Side-chain substitutions in a minibinder against a beta-glucanase

The target was a beta-glucanase from Gammaproteobacteria.

Target sequence: MNKILTFFATALLAIGCSSTLSPQAPATQAPAVLDYGDHTSQTLTTNAWKALIAGNYEHAIKYTEKCAELYEDRARAMQASLKAKAHIDKVHDYWALNDVGTSYFIKGEALTKLGKKNEAVAAYKVVRDELFYAQAWDPKGWFWSPADAAYPKINALSGDF

Starting binder sequence: QELSPRTRARRYRREFKRLLRLAEEYAEANADDDDDFDPEEAIAMFYMQRDVYQKYKAAEAEI

The two are predicted to dock like this:
Amino acid sequence: MNKILTFFATALLAIGCSSTLSPQAPATQAPAVLDYGDHTSQTLTTNAWKALIAGNYEHAIKYTEKCAELYEDRARAMQASLKAKAHIDKVHDYWALNDVGTSYFIKGEALTKLGKKNEAVAAYKVVRDELFYAQAWDPKGWFWSPADAAYPKINALSGDF
Amino acid sequence: QELSPRTRARRYRREFKRLLRLAEEYAEANADDDDDFDPEEAIAMFYMQRDVYQKYKAAEAEI
């Protein structure tokens, strides 16, 4: 089953175990001013994914934080209205829940890549424990549960179940 | 030019269902072939699916 997490894990295969002397990228590029676009949760989450895939982890975090700032209250109201994950025919009714839950997962991924283990665990726990009906889009055409995916991530970082 | 809300809702619901099937077919066609996968196209398909769904719900609310 191909998931965005599997897609990112495949990108991790560029482990530099064969060349310990590989030149590093320049220490810093000039900071880019982040464009939040139309400020919709859809745009913010999409840009967060693109930043994560590109290795721009601090940008990914900023996009996820803007998404939560604008939409978390709605996401929590949607979470509270559900007794189970929505059926595929209704999944888009819960757009804020889905996008904010996905954003917390992306934030956990980015913080992990930055070596900020405690902060990554905290981000993953929000989606695991508080937004657990969120469903994230896999670009290959199906939805998956960021909450379910967060369990092994948290365990790997902290050993906490 | 001005279709009734009930007719628009029916057409958007049908289009949404078609887009769900298209996404499933796309996933099956690309399950084992990452070389031909285009993430930007997949994102655009997702945007279209959500947009059509929202139009369906808006038309339904007018009934």

All structures and effects on binding described here were estimated by computation, and none was measured.

The first step changed the binder's Asn30 to Gln, Phe46 to Met and Tyr47 to Lys, and predicted affinity was lower. In the second helix, Phe46 had rested against the target's His92, Trp137 and Phe143, while Tyr47 had hydrogen-bonded to its Thr46. The variant could not be placed reliably, perhaps because flexible chains had replaced two rings. The starting design remained the baseline, the best design so far.

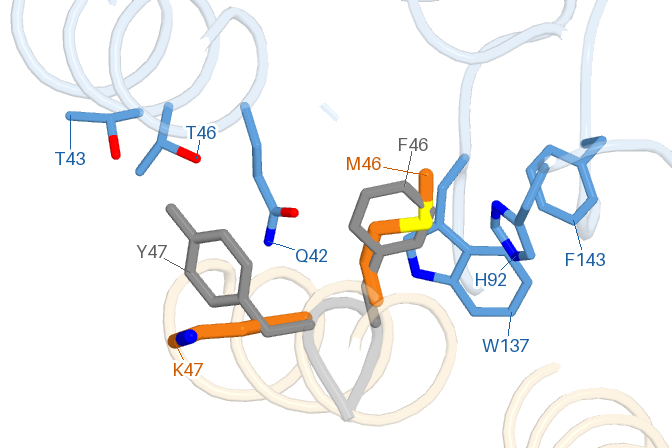
Phe46 to Met and Tyr47 to Lys near the target's Thr46, His92, Trp137 and Phe143, with old side chains gray, new ones orange and target residues blue. Each close-up shows one of several predicted models, with close polar atoms joined by dashes; only those that persist from model to model count as bonds in the text.

Changing Ala23 to Ser, Ala27 to Trp and Ile43 to Thr was computed to be unfavorable. Ala27, in the first helix, had touched the target's Trp142, and Ile43 its Thr46. No dependable binding mode emerged, possibly reflecting crowding at position 27 or lost nonpolar surface at 43.

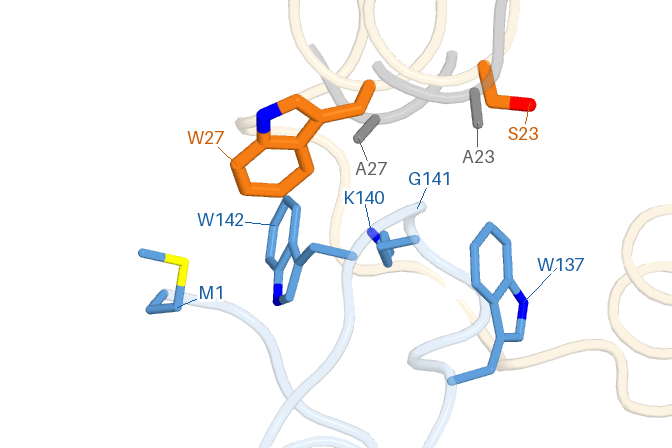
Ala27 to Trp and Ala23 to Ser near the target's Trp137, Lys140 and Trp142.

Substituting Phe16 to Asn, Ala23 to Asp and Gln49 to His was predicted to destabilize the complex. The target's His92 had packed against Phe16 and hydrogen-bonded to Gln49, so two of its partners changed at once. The new arrangement was uncertain.

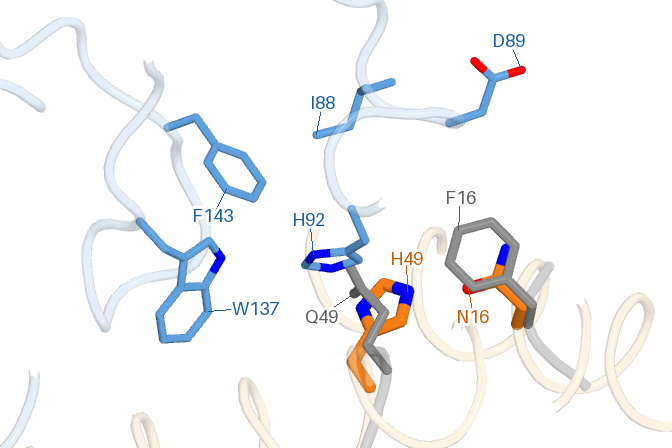
Gln49 to His and Phe16 to Asn near the target's Asp89, His92 and Trp137.

With Phe16 to Tyr, Asp34 to Glu and Tyr47 to Ile, predicted affinity was much lower. Isoleucine could not reproduce the hydrogen bond from Tyr47, and a longer acid may have disturbed the salt bridge from the binder's loop to the target's Lys140. Without a reliable complex, neither explanation could be checked.

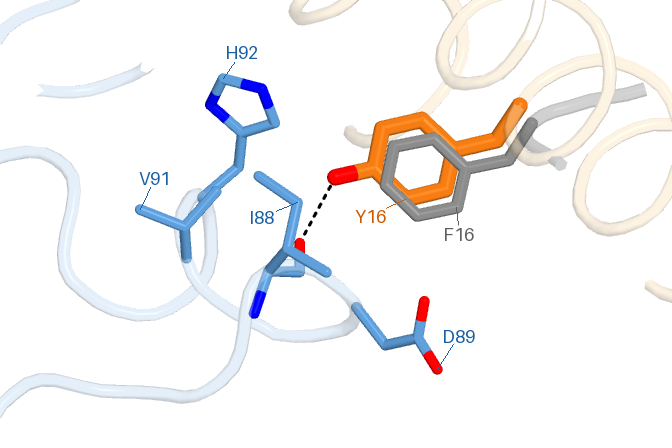
Phe16 to Tyr near the target's Ile88, Asp89 and His92.

Phe37 to Glu, Ala42 to Phe and Tyr53 to Gln together were computed to be strongly unfavorable. Phe37 and Ala42 had lain against the target's Pro139, and Tyr53 against its His92 and Asp93. Added charge and bulk beside the proline may have fitted poorly, although the variant's position was unresolved.

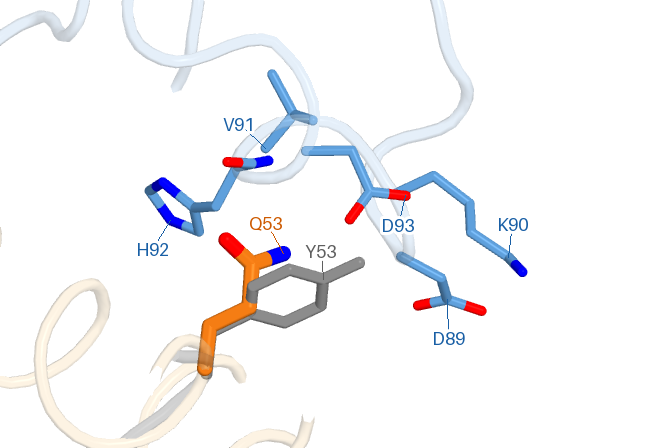
Tyr53 to Gln near the target's Lys90, His92 and Asp93.

The single substitution Pro39 to Ile was predicted to stabilize the complex, and it entered the baseline. The proline, early in the second helix, had made no lasting contact. Isoleucine only grazed the target's Ile53, while the binder's Ile43 gained packing against the target's Lys50. The benefit may therefore have come partly from a local adjustment of the helix.

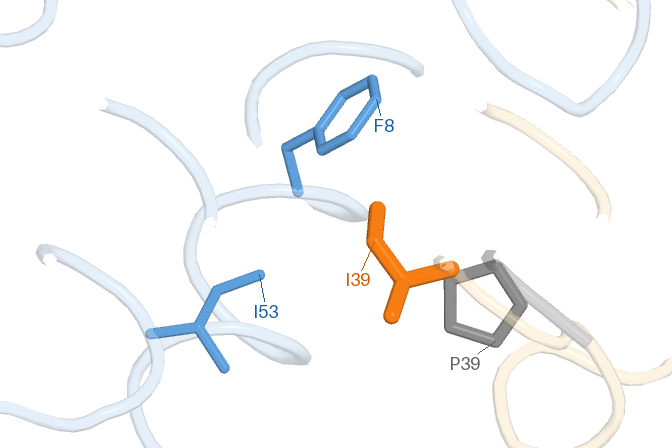
Pro39 to Ile near the target's Phe8 and Ile53.

After Asp35 to Ser, Glu40 to Leu and Phe46 to Tyr, predicted affinity was higher, and all three were carried forward. Leu40 exchanged a salt bridge with the target's Lys50 for packing against Lys50 and Ile53, plausibly because lysine's stem is itself nonpolar. Tyr46 kept the ring contacts and added a hydrogen bond to the target's Asn98, whereas Ser35 merely brushed its Lys140. As the binder shifted, Tyr47 gained a hydrogen bond to the target's Asp99, and Asn30 and Asp34 lost their bonds to Lys140. No one substitution could be credited.

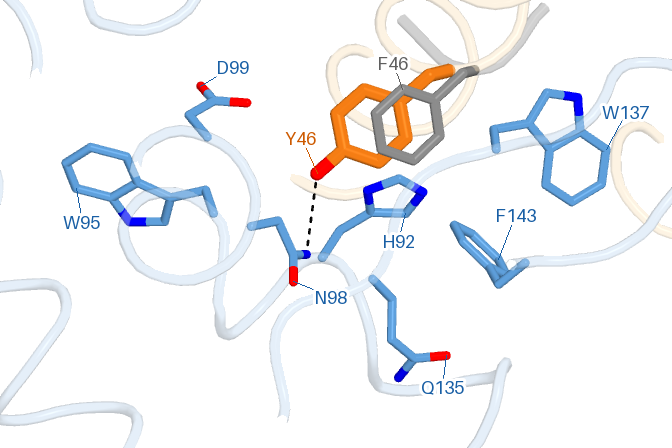
Phe46 to Tyr among the target's His92, Asn98, Trp137 and Phe143.

Changing Phe37 to Leu, Met48 to Trp and Gln54 to Tyr was predicted to destabilize the complex greatly. Phe37 had covered the target's Asp138 and Pro139, while the other two had made little or no contact. A smaller side chain at 37 or the two new rings may have been responsible, but no trustworthy placement was found.

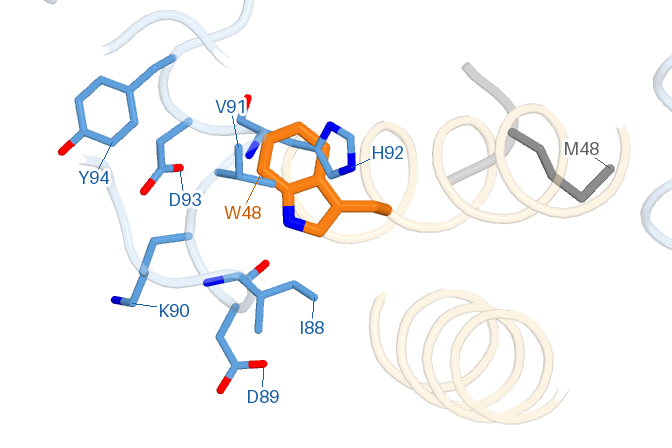
Met48 to Trp, shown with the target's stretch from Ile88 to Tyr94.

Leu22 to Ile, Ile39 to Val and Tyr53 to Phe gave a much lower predicted affinity. Position 22 stayed clear of the target, and Val39 still met its Trp49 and Ile53. Phe53 kept its packing but lacked the hydroxyl that had bonded to the target's Asp93. That loss was a plausible cause, apparently not offset by a new salt bridge from the binder's Lys57 to the same aspartate.

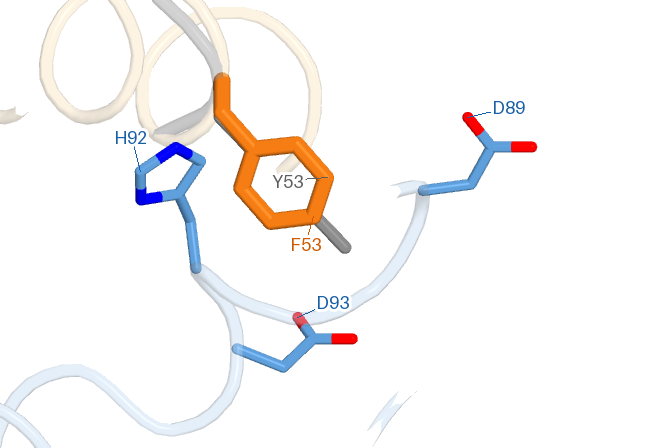
Tyr53 to Phe near the target's Asp89, His92 and Asp93.

The combination of Leu3 to Gly, Ala23 to Met and Asp38 to Phe was computed to be favorable and became the baseline. Position 3 touched the target in neither form. Met23 offered a longer nonpolar chain to the target's Trp137, and Phe38 packed against its Pro139 and Lys140, where aspartate had scarcely reached the proline. The binder moved again, bringing Leu20 onto Trp137 and giving Asn30 and Ala31 backbone hydrogen bonds to Lys140. These gains presumably outweighed the packing given up by Phe16, Phe37 and Ile39.

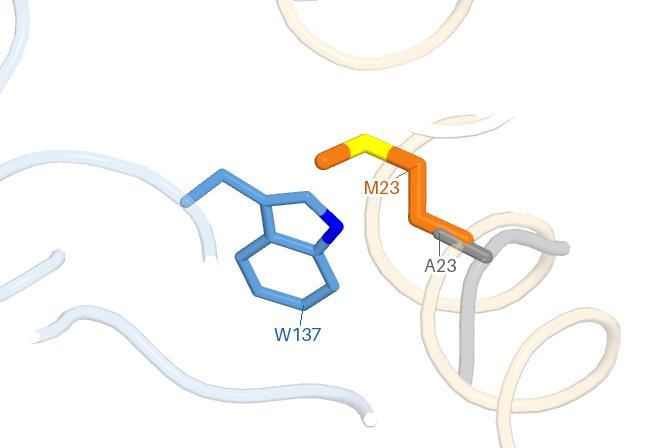
Ala23 to Met beside the target's Trp137.

Met23 to Leu, Ala31 to Ser and Arg50 to Ile were together predicted to be strongly destabilizing. Arg50 had lain along the target's His92 and Trp95 and formed a salt bridge with its Asp99. Isoleucine has neither that reach nor that charge, which may explain why no convincing complex formed in the model.

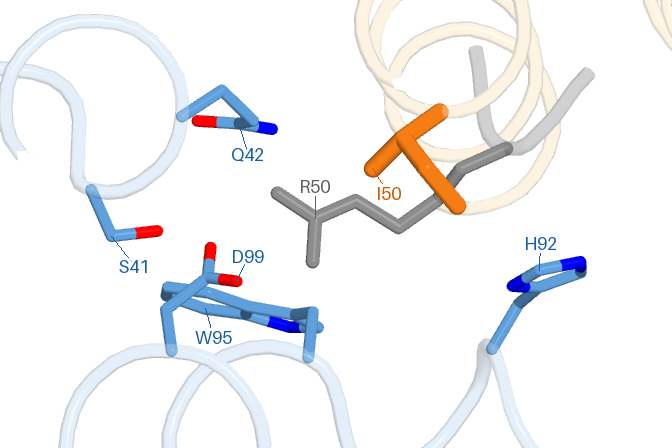
Arg50 to Ile near the target's His92, Trp95 and Asp99.

Predicted affinity was far lower with Asp51 to Glu, Gln54 to Ala and Lys57 to Pro. Alanine could not keep the hydrogen bond from Gln54 to the backbone of the target's His92. Proline removed a positive charge near the target's Lys90 but may have disrupted the second helix. The resulting geometry was uncertain.

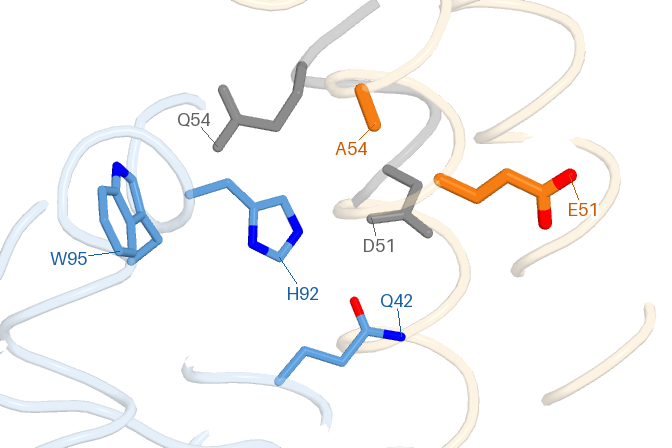
Asp51 to Glu and Gln54 to Ala near the target's Gln42, His92 and Trp95.

A step combining Ala31 to Leu, Phe38 to Tyr and Leu40 to Ser was computed to be highly unfavorable. Leu31 preserved its backbone bond, and Tyr38 hydrogen-bonded to the backbone of the target's Pro139 but no longer packed on its Lys140. Ser40 lost contact with the target's Lys50 and Ile53. The new polar bond seemingly did not repay the lost packing.

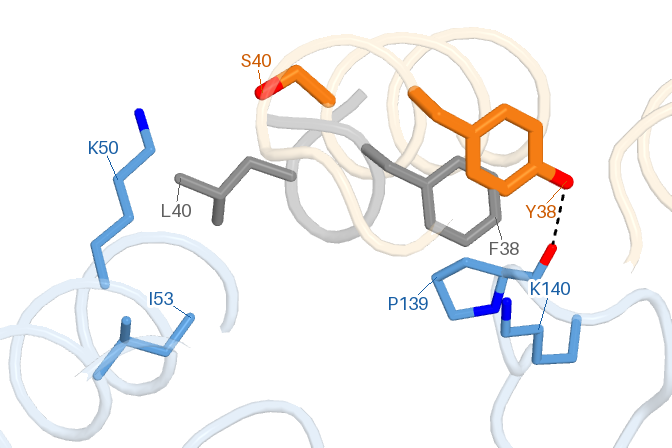
Phe38 to Tyr and Leu40 to Ser near the target's Lys50, Ile53, Pro139 and Lys140.

Leu20 to Ala, Asn30 to Gln and Ile43 to Thr lowered predicted affinity sharply. Ala20 no longer reached the target's Ile88 and Trp137, and Thr43 only skimmed the target's Trp49, on which isoleucine had packed. Gln30 bonded to the backbone of the target's Pro139 in place of Lys140. Shrinking two hydrophobic side chains was a likely cost.

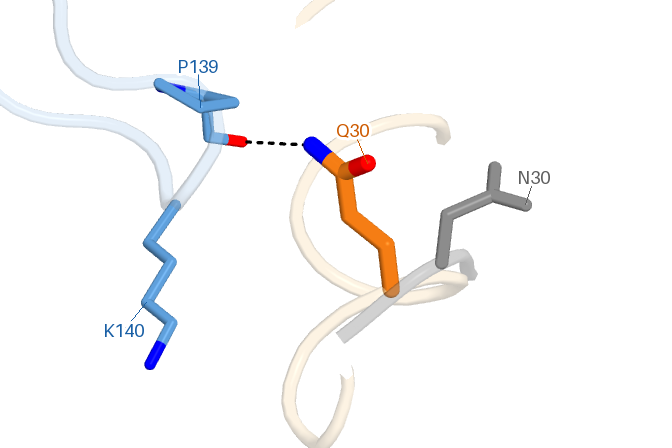
Asn30 to Gln near the target's Pro139 and Lys140.

Reverting Met23 to Ala, Phe38 to Asp and Tyr46 to Phe was predicted to destabilize the complex. Ala23 still touched the target's Trp137 and Phe46 still sat among its rings, but Asp38 made no stable contact. Asn30 and Asp34 also lost their bonds to the target's Lys140, suggesting that Phe38 had helped hold this region in place.

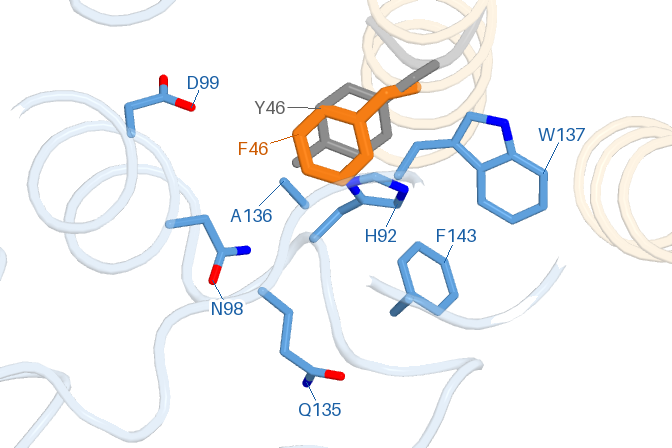
Tyr46 to Phe among the target's His92, Ala136, Trp137 and Phe143.

Ala31 to Pro, Asp33 to Ser and Phe38 to Asn were computed to be very unfavorable. The backbone bonds from loop positions 31 and 33 to the target's Lys140 disappeared, as did the Asp34 salt bridge, and Asn38 hardly touched its Pro139. Proline, which is rigid and lacks an amide hydrogen, may have reshaped the loop.

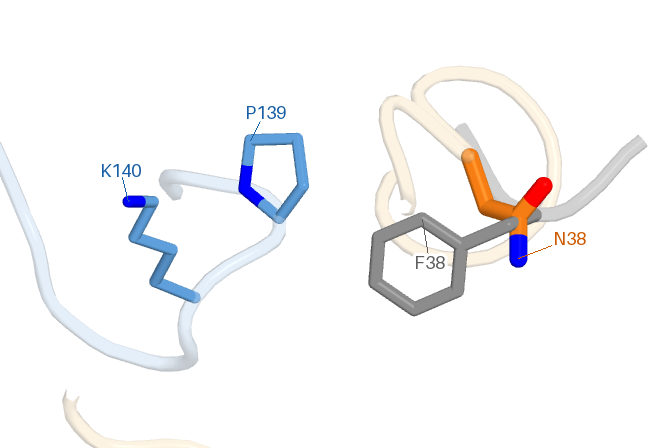
Phe38 to Asn near the target's Pro139 and Lys140.

With Gln49 to Asn alone, predicted affinity was much lower. Glutamine had hydrogen-bonded to the target's His92, and asparagine carries the same amide on a chain one carbon shorter. The variant could not be positioned with confidence, but the result suggested that reach mattered here.

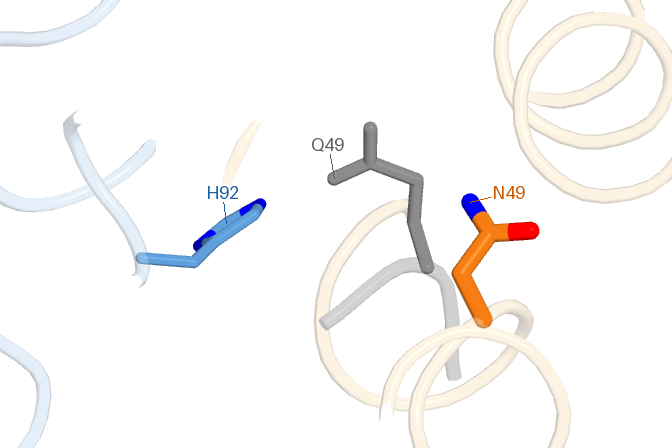
Gln49 to Asn beside the target's His92.

Ile39 to Tyr, Tyr46 to Thr and Arg50 to His were predicted to destabilize the complex severely. Ile39 had by then settled against the target's Pro139. Threonine removed the ring facing the target's His92, Trp137 and Phe143, and the shorter, mostly neutral histidine was unlikely to keep the salt bridge to its Asp99. No reliable arrangement was obtained.

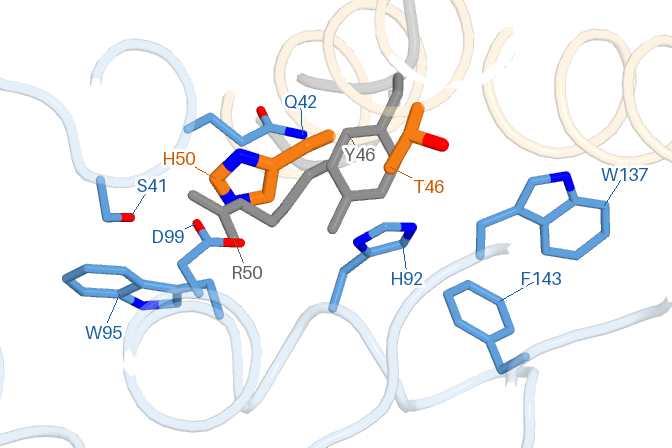
Arg50 to His and Tyr46 to Thr near the target's His92, Asp99, Trp137 and Phe143.

Changing Phe16 to Gly, Ala31 to Glu and Phe38 to Ile gave a far lower predicted affinity. The rings that had met the target's His92 and its Pro139 and Lys140 were both removed, and glycine may also have loosened the first helix. The binding mode was again unresolved.

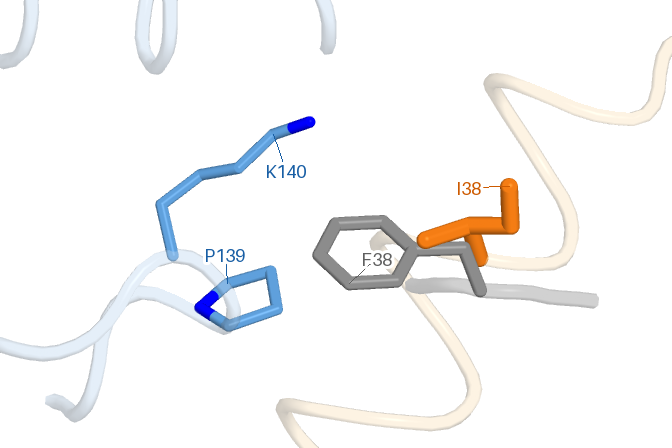
Phe38 to Ile near the target's Pro139 and Lys140.

The best design was thus the baseline carrying Leu3 to Gly, Ala23 to Met, Asp35 to Ser, Asp38 to Phe, Pro39 to Ile, Glu40 to Leu and Phe46 to Tyr. Its interface was modelled with confidence, and its predicted affinity was much higher than at the start.

Final binder sequence: QEGSPRTRARRYRREFKRLLRLMEEYAEANADDDSDFFILEAIAMYYMQRDVYQKYKAAEAEI

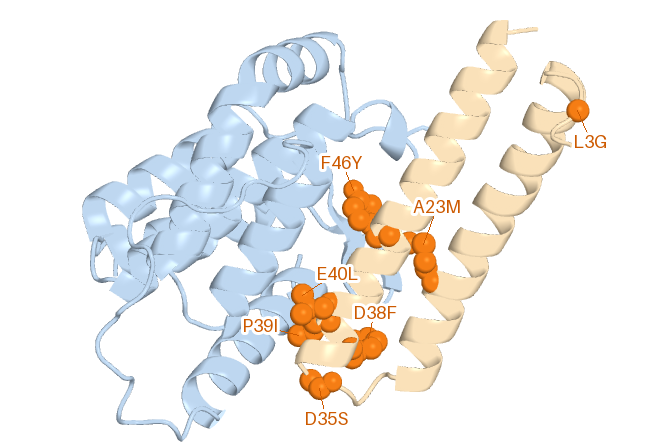
The final complex, with the target pale blue, the binder pale orange and side chains that differ from the start as orange spheres.

Overall, the predictions favored a binder that enclosed the target's His92 with aromatic rings at positions 16, 46 and 53 and a glutamine at 49. They favored polar partners for the target's acids, with Tyr53 bonding to Asp93, and Tyr47 and Arg50 to Asp99. The hydroxyl of Tyr46 was less clearly needed, since its bond to the target's Asn98 did not persist. Nonpolar side chains suited the flanks: Leu20 and Met23 on the target's Trp137, Phe38 and Ile39 on its Pro139, Leu40 on its Lys50 and Ile53, and Ile43 on its Trp49. The target's Lys140 was held by the binder's backbone at 30, 31 and 33 and by the charge of Asp34.

The predictions argued against shortening Gln49, replacing Arg50 or Phe38, stripping rings or hydroxyls from the partners of the target's His92 and Asp93, and placing small polar residues on the nonpolar flanks. Only the substitutions at 39 and 49 were tested singly, so the other preferences remained inferences from combined changes.